Side-chain changes in a nanobody designed against a DUF2442 domain protein

The starting design was a 112-residue nanobody (VHH), modelled with its three CDR loops against a mainly helical surface of a DUF2442 domain-containing protein from Alteromonadales. All structures and effects described here came from structure prediction, not measurement, and real binding may differ. Residues are numbered sequentially along each chain, not by an antibody scheme.

Target sequence, possibly one domain of the protein: MNKLSISEAANKHVTIDFNDYDNPKWSEAEKILEVELSFDRIGNQVAGIDEGIFPSFIKDDIKIDAGWDNWSGCYLLSTSKQGDELLKQLAVRLSK

Starting nanobody sequence: EVQLVESGGGLVQAGGSLRLSCVASGITIEDNILAWYRQPPGNERDWVATIFGEFTFYADSVKGRFTVSRDNAKNTLYLQMNSLEPEDTATYYCWDSDNKIWGQGTLVTVSS

The predicted pose of the binder on its target:
Amino acid sequence: MNKLSISEAANKHVTIDFNDYDNPKWSEAEKILEVELSFDRIGNQVAGIDEGIFPSFIKDDIKIDAGWDNWSGCYLLSTSKQGDELLKQLAVRLSK
Amino acid sequence: EVQLVESGGGLVQAGGSLRLSCVASGITIEDNILAWYRQPPGNERDWVATIFGEFTFYADSVKGRFTVSRDNAKNTLYLQMNSLEPEDTATYYCWDSDNKIWGQGTLVTVSS
């Protein structure tokens, strides 16, 4: 079973780490945010050697940043208290 | 067996209000992603509103007029529709994204 890690990031907000590049829950999370919850994707993808940034998910006042690095695999990062609660709810949903 | 059954549709005058219900059976809806869609006559099915936990999201055309809510004890999804306009005429469907099921729909007709 592919694992998720949920913790507090340096910005004091919730992050979900997918731990592997090929964790199937990553594509599920993208689909939930973009298709099922109708978040928009804003920004350009930026790829570096050891890390990258995916377009953010934005809906109303909620912004969820996304990216990857060698340590976390893919990740989602909240930027607000409402985003924190959304990511906690999303983690519960992904653990089903 | 998982089922969603909508009710509460009918004929209403412009400016009026209706509350639609969607009763779920065979599942507990508390943590599910649930939505309302509508299909105007002769048109495609359009997204209306979504509820996920305490989060609600609305199409621009209904924001401020429609409210989606859930009663977990009754396992029921609601759509409160206020300030109805003739353009809101449609068959309204509930959708459970977790189980990938649609309800059968309830017709709302708004007359001028």

In CDR2, the binder's Phe52, Phe55 and Phe57 covered a patch that included the target's Leu37, Phe39, Ile62, Leu86 and Leu90. Ile33 of CDR1 and Ser97 of CDR3 met the target's Glu36. The binder's Asp98 formed salt bridges with the target's Arg93 and Lys96, and framework Lys63 paired with the target's Asp60. The starting design served as the first running best.

Trial 1 made the changes Phe52→Tyr/Asp98→Glu. Phe52 had packed against the target's Leu37, Leu86, Gln89, Leu90 and Arg93, and Asp98 had paired with its Arg93 and Lys96. Predicted binding was weaker, and the model could not place the variant with confidence. A hydroxyl among leucines or a longer acidic side chain could have been responsible, but the two were not separated.

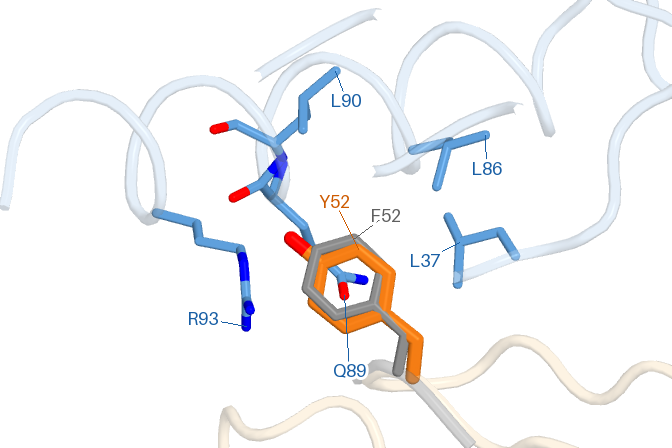
Phe52→Tyr beside the target's Leu37, Leu86 and Leu90, with the old side chain in gray, the new one in orange and target residues in blue. These views use one predicted model apiece and draw its polar contacts as dashes; the discussion ignores those that don't recur across predictions.

Trial 2 tested Ile33→Tyr, replacing a side chain that rested on the target's Ile32 and Glu36. The variant was predicted to bind far worse and had no reliable pose. The ring may have been too bulky for the space beside this helix.

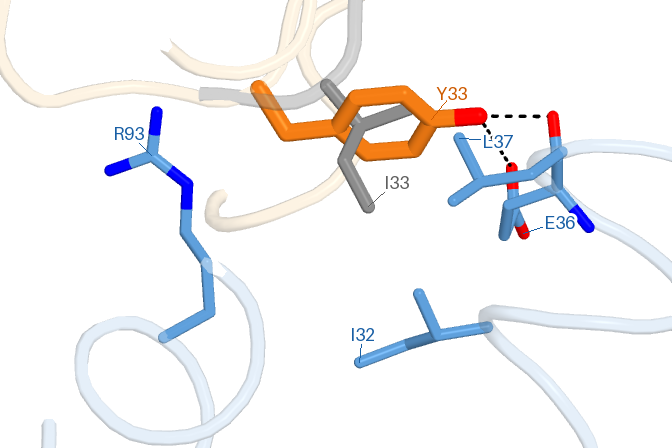
Ile33→Tyr with the target's Ile32, Glu36, Leu37 and Arg93.

Trial 3 changed the same contact with Ile32 and Glu36 by Ile33→Leu. Predicted binding was stronger, and this design became the running best. Leu33 packed against the target's Glu36 and Leu37. The binder's Thr50 gained a hydrogen bond to the Glu36 backbone, Ser97 gained hydrogen bonds to Arg93, and Lys100 no longer sat near the like-charged target Lys31. Leucine branches farther from the backbone than isoleucine, which probably let the surrounding residues settle more favorably.

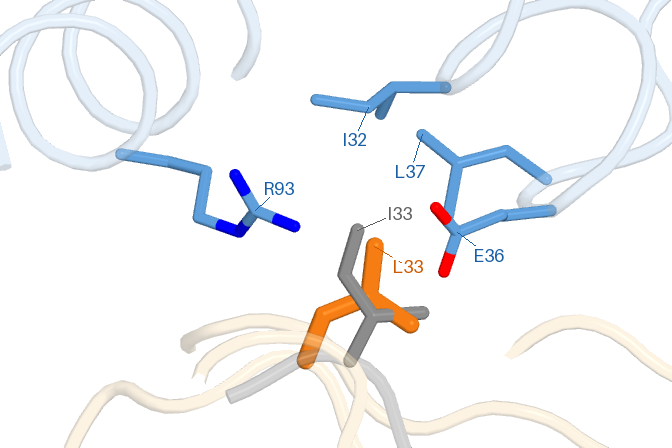
Ile33→Leu with the target's Ile32, Glu36, Leu37 and Arg93.

Trial 4 combined Leu33→Lys/Phe55→Tyr. Leu33 had touched the target's Glu36 and Leu37, and Phe55 its Ile62, Gln82, Glu85 and Leu86. The pair gave far weaker predicted binding and no dependable pose. Both changes brought polar groups to hydrophobic contacts, a plausible cost that could not be assigned to either alone.

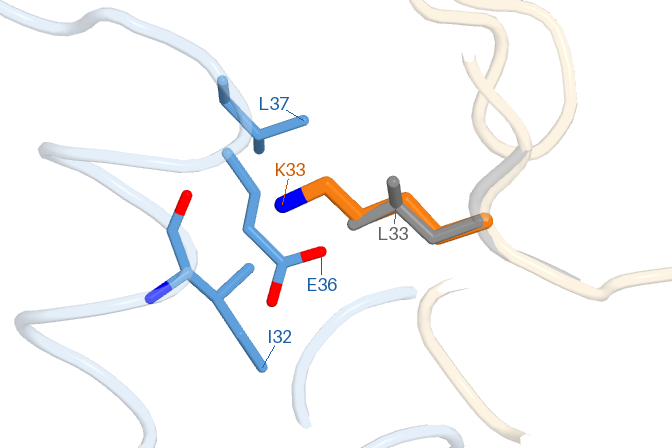
Leu33→Lys laid onto the earlier pose, near the target's Ile32, Glu36 and Leu37.

In trial 5, Phe52→Lys replaced the ring lying against the target's Leu37, Leu86 and Leu90. This design was predicted to bind far worse, with its placement uncertain. A charge among leucines and close to the target's Arg93 was probably unfavorable, since lysine would give up water without gaining a partner.

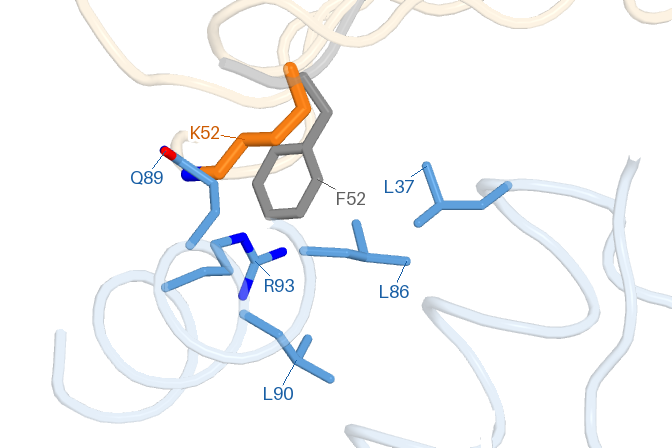
Phe52→Lys laid onto the earlier pose, among the target's Leu37, Leu86, Leu90 and Arg93.

Trial 6 introduced Thr50→Lys/Gly53→Glu in CDR2. Thr50 had hydrogen-bonded to the backbone of the target's Glu36, while Gly53 only grazed Gln89. Predicted binding was much weaker, and no trustworthy pose emerged. Either long, charged side chain may have crowded a site that had held a small residue.

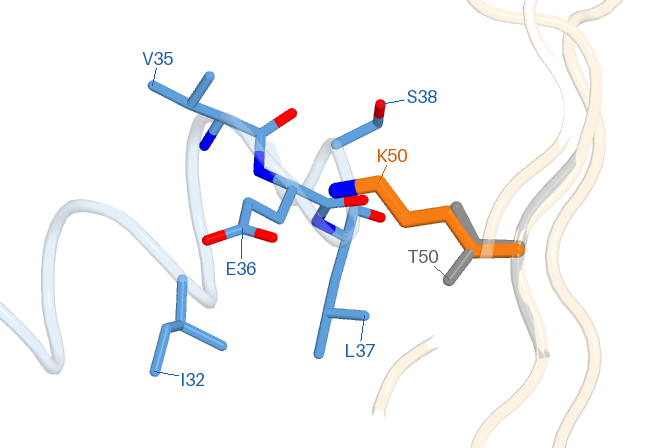
Thr50→Lys laid onto the earlier pose, near the target's Val35, Glu36, Leu37 and Ser38.

Trial 7 made Ser97→Arg, where the serine had hydrogen-bonded to the target's Glu36 and Arg93. The result was far weaker predicted binding, again without a confident placement. Arginine could in principle pair with Glu36, but repulsion from Arg93 may have outweighed this.

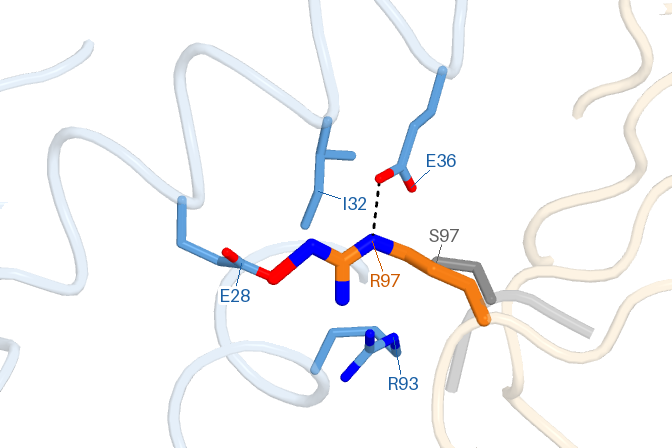
Ser97→Arg with the target's Glu28, Ile32, Glu36 and Arg93.

Trial 8 replaced the same link between Glu36 and Arg93 through Ser97→Asn. The variant was predicted to bind worse. Asn97 kept a hydrogen bond to Glu36 but none to Arg93. The binder's Asp31 gained contacts with the target's Gln89 and Val92, while Trp47, Thr50 and Lys63 lost theirs with Ser38, Glu36 and Asp60, respectively. These scattered effects suggested a less favorable seating, though they did not single out a cause.

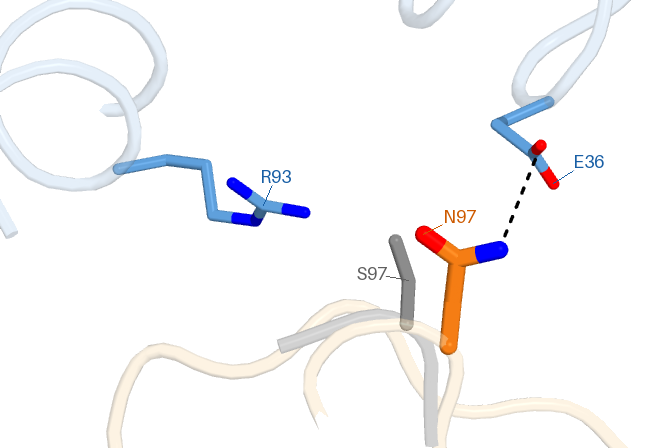
Ser97→Asn with the target's Glu36 and Arg93.

Trial 9 tested Phe52→Trp, at the ring that met the target's Leu37, Leu86, Gln89, Leu90 and Arg93. Predicted binding was stronger, so the change joined Leu33 in the running best. Trp52 kept all these contacts, reached Ile32 and formed a hydrogen bond to Gln89 through its backbone. The binder's Phe57 also reached Ile62 and Lys100 paired with Glu36, although Asn32 lost a hydrogen bond to the target's Lys96. The larger ring probably filled the hydrophobic space between the helices more completely.

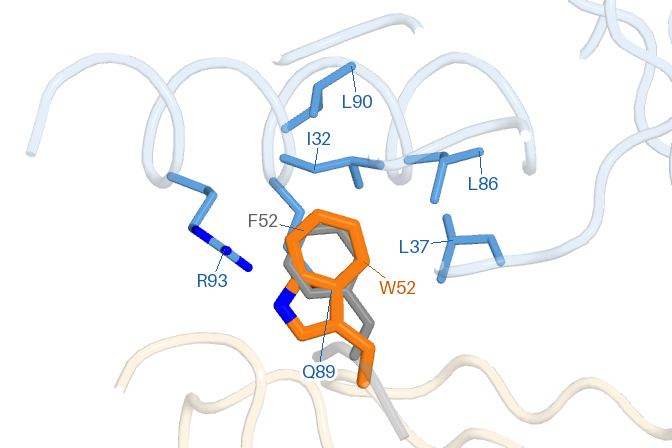
Phe52→Trp with the target's Ile32, Leu37, Leu86, Gln89, Leu90 and Arg93.

In trial 10 the change was Phe57→Val, at a residue spanning the target's Leu37, Phe39, Lys59 and Ile62. Weaker binding was predicted. Val57 touched only Lys59, and a new hydrogen bond from the binder's Gly53 backbone to Gln89 did not compensate. Valine apparently could not reach the hydrophobic residues that the ring had covered.

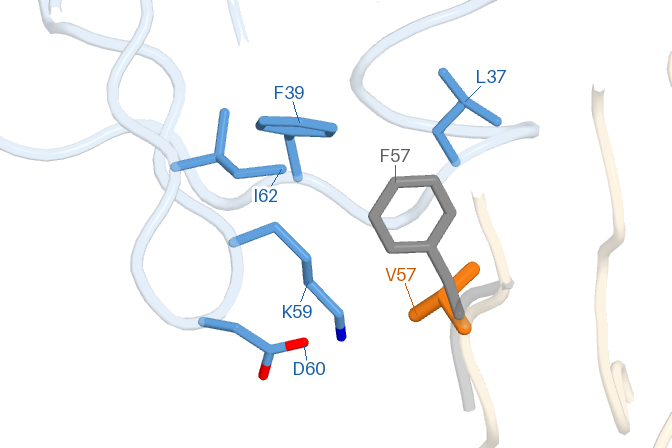
Phe57→Val with the target's Leu37, Phe39, Lys59 and Ile62.

Trial 11 made Phe55→Trp, enlarging the ring against the target's Ile62, Gln82, Glu85 and Leu86. This design was predicted to bind far worse. Trp55 retained those contacts and added a hydrogen bond to Gln89, but Phe57 lost Ile62 and Lys100 lost its salt bridge to Glu36. The extra bulk may have disturbed neighboring packing, although the contacts hardly accounted for so large an effect.

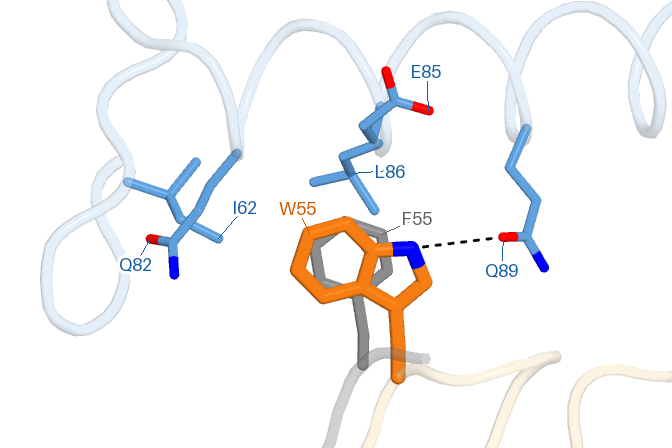
Phe55→Trp with the target's Ile62, Gln82, Glu85, Leu86 and Gln89.

Trial 12 exchanged the serine bonded to the target's Glu36 and Arg93 by Ser97→Trp. Predicted binding was essentially unchanged, and the serine stayed. Trp97 packed on Val35 and Glu36, and Leu33 reached Arg93. However, the binder's Thr50 and Trp95 lost hydrogen bonds to Glu36, and Trp52 lost Ile32. New packing seemed to offset the losses, suggesting that neither small size nor hydrogen bonding was essential at position 97.

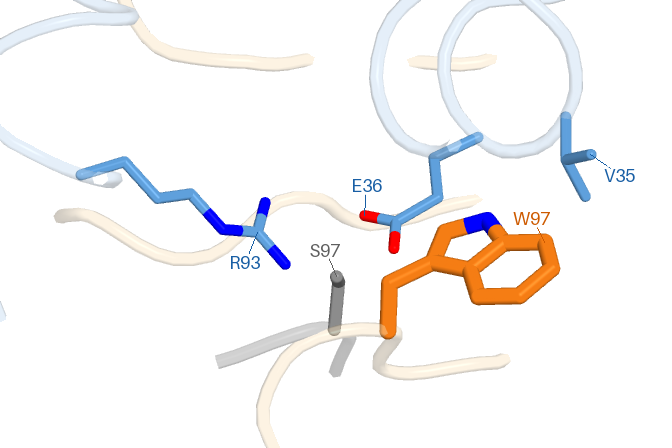
Ser97→Trp with the target's Val35, Glu36 and Arg93.

Trial 13 applied Leu33→Val to the side chain resting on the target's Glu36 and Leu37. Predicted binding was far weaker. Val33 touched the same residues, but Thr50, Trp95 and Ser97 all lost hydrogen bonds to Glu36, and the binder's Asp98 came close to that like charge. Valine is shorter than leucine and branches near the backbone like isoleucine, so it probably supported the arrangement around Glu36 poorly.

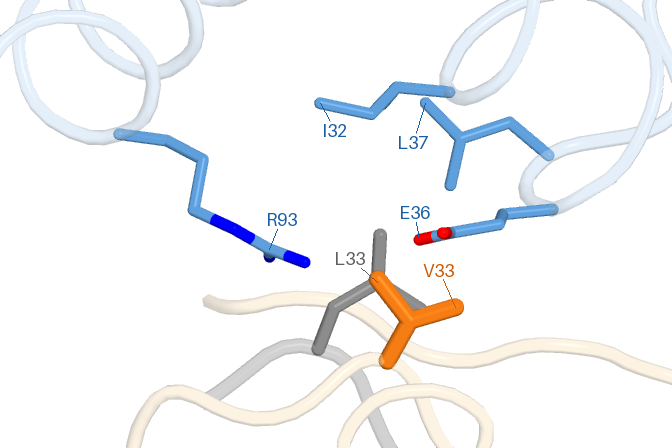
Leu33→Val with the target's Ile32, Glu36, Leu37 and Arg93.

Trial 14 paired Thr50→Ser/Ser97→Ala. Thr50 had bonded to the backbone of the target's Glu36, and Ser97 to Glu36 and Arg93. The design was predicted to bind better, and both changes entered the running best. Ser50 preserved the backbone hydrogen bond, while Ala97 simply packed against Glu36. Asp98 lost its packing on Arg93 and its salt bridge to Lys96, and Lys100 lost its pairing with Glu36. Smaller side chains may have eased the fit, but the contacts did not explain the gain, and neither change was tested alone.

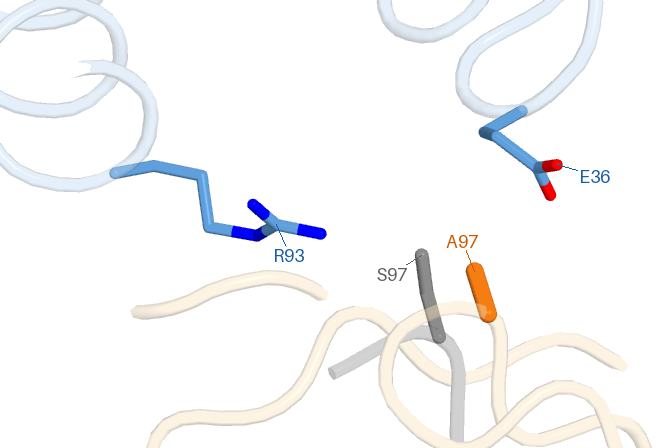
Ser97→Ala with the target's Glu36 and Arg93.

Trial 15 made Gly53→Asn/Phe57→Gly. Gly53 had lightly touched the target's Gln89, and Phe57 had covered Leu37, Phe39, Lys59 and Ile62. Much weaker binding was predicted. Asn53 hydrogen-bonded to Gln89, but Gly57 made only glancing contacts and the pose shifted. Despite new hydrogen bonds from Ser50 and Thr56, the binder's Leu33, Trp47 and Trp52 each lost packing. Removal of the ring was a likely contributor, given trial 10, though Asn53 may have shared the cost.

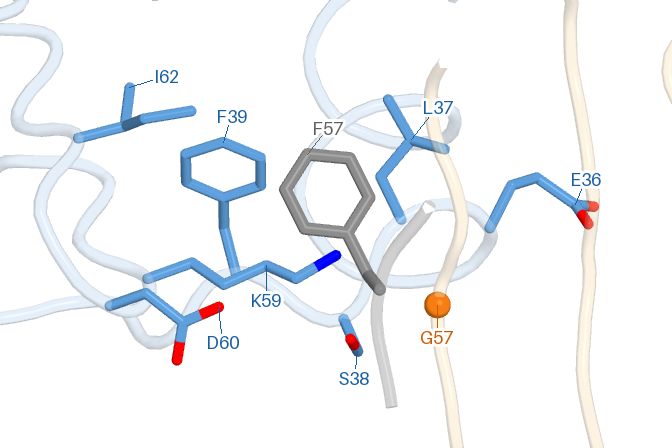
Phe57→Gly with the target's Leu37, Phe39, Lys59 and Ile62.

Trial 16 tested Phe57→Leu at the same ring over Leu37, Phe39, Lys59 and Ile62. The variant was predicted to bind far worse. Leu57, like valine, touched only Lys59. Ser50 and Trp52 lost their hydrogen bonds to Glu36 and Gln89, and the binder's Asp60 approached the target's Asp60, a like charge. Hydrophobicity alone appeared insufficient here, and the flat aromatic shape probably mattered.

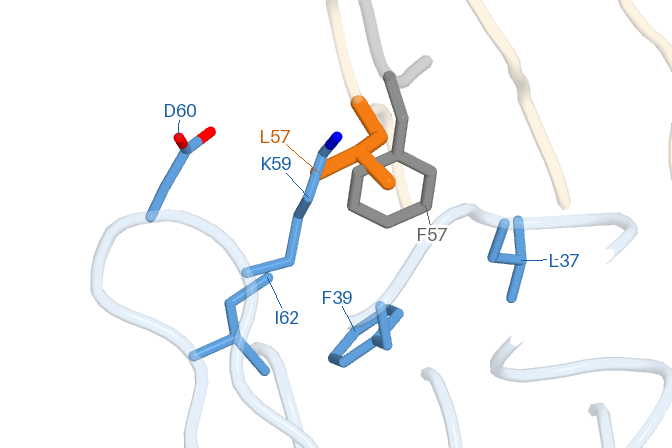
Phe57→Leu with the target's Leu37, Phe39, Lys59, Asp60 and Ile62.

The best design overall came from trial 14 and carried Ile33→Leu/Thr50→Ser/Phe52→Trp/Ser97→Ala. It was predicted to bind far better than the starting design, with a confidently modelled interface.

Final nanobody sequence: EVQLVESGGGLVQAGGSLRLSCVASGITIEDNLLAWYRQPPGNERDWVASIWGEFTFYADSVKGRFTVSRDNAKNTLYLQMNSLEPEDTATYYCWDADNKIWGQGTLVTVSS

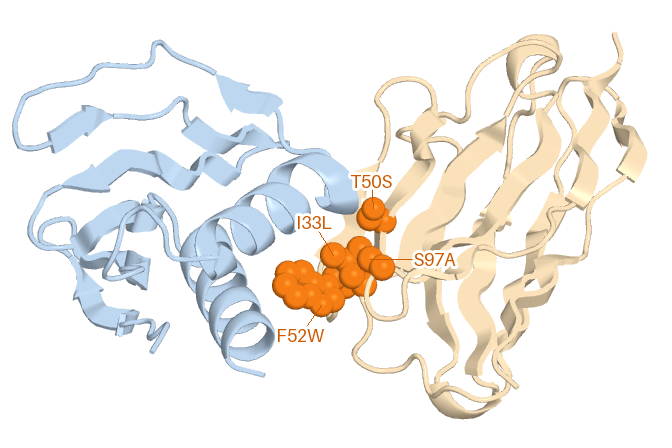
The final complex, with the target in pale blue, the binder in pale orange and the side chains that differ from the start as orange spheres.

For this target, the predictions favored an aromatic CDR2 over the hydrophobic patch: tryptophan at binder position 52 against the target's Leu37, Leu86 and Leu90, phenylalanine at 55 against Ile62 and Leu86, and phenylalanine at 57 against Leu37, Phe39 and Ile62. Around the target's Glu36, they favored leucine at 33 and the pairing of a small hydroxyl side chain at 50 with alanine at 97, alongside a hydrogen bond from Trp95. Salt bridges from the binder's Lys63 and Asp98 to the target's Asp60 and Arg93 persisted, though their value was not isolated. The predictions argued against positive charge at 52 or 97, asparagine at 97, tyrosine or valine at 33, tryptophan at 55 and aliphatic residues at 57. Close shape fit appeared to matter more than added polar contacts.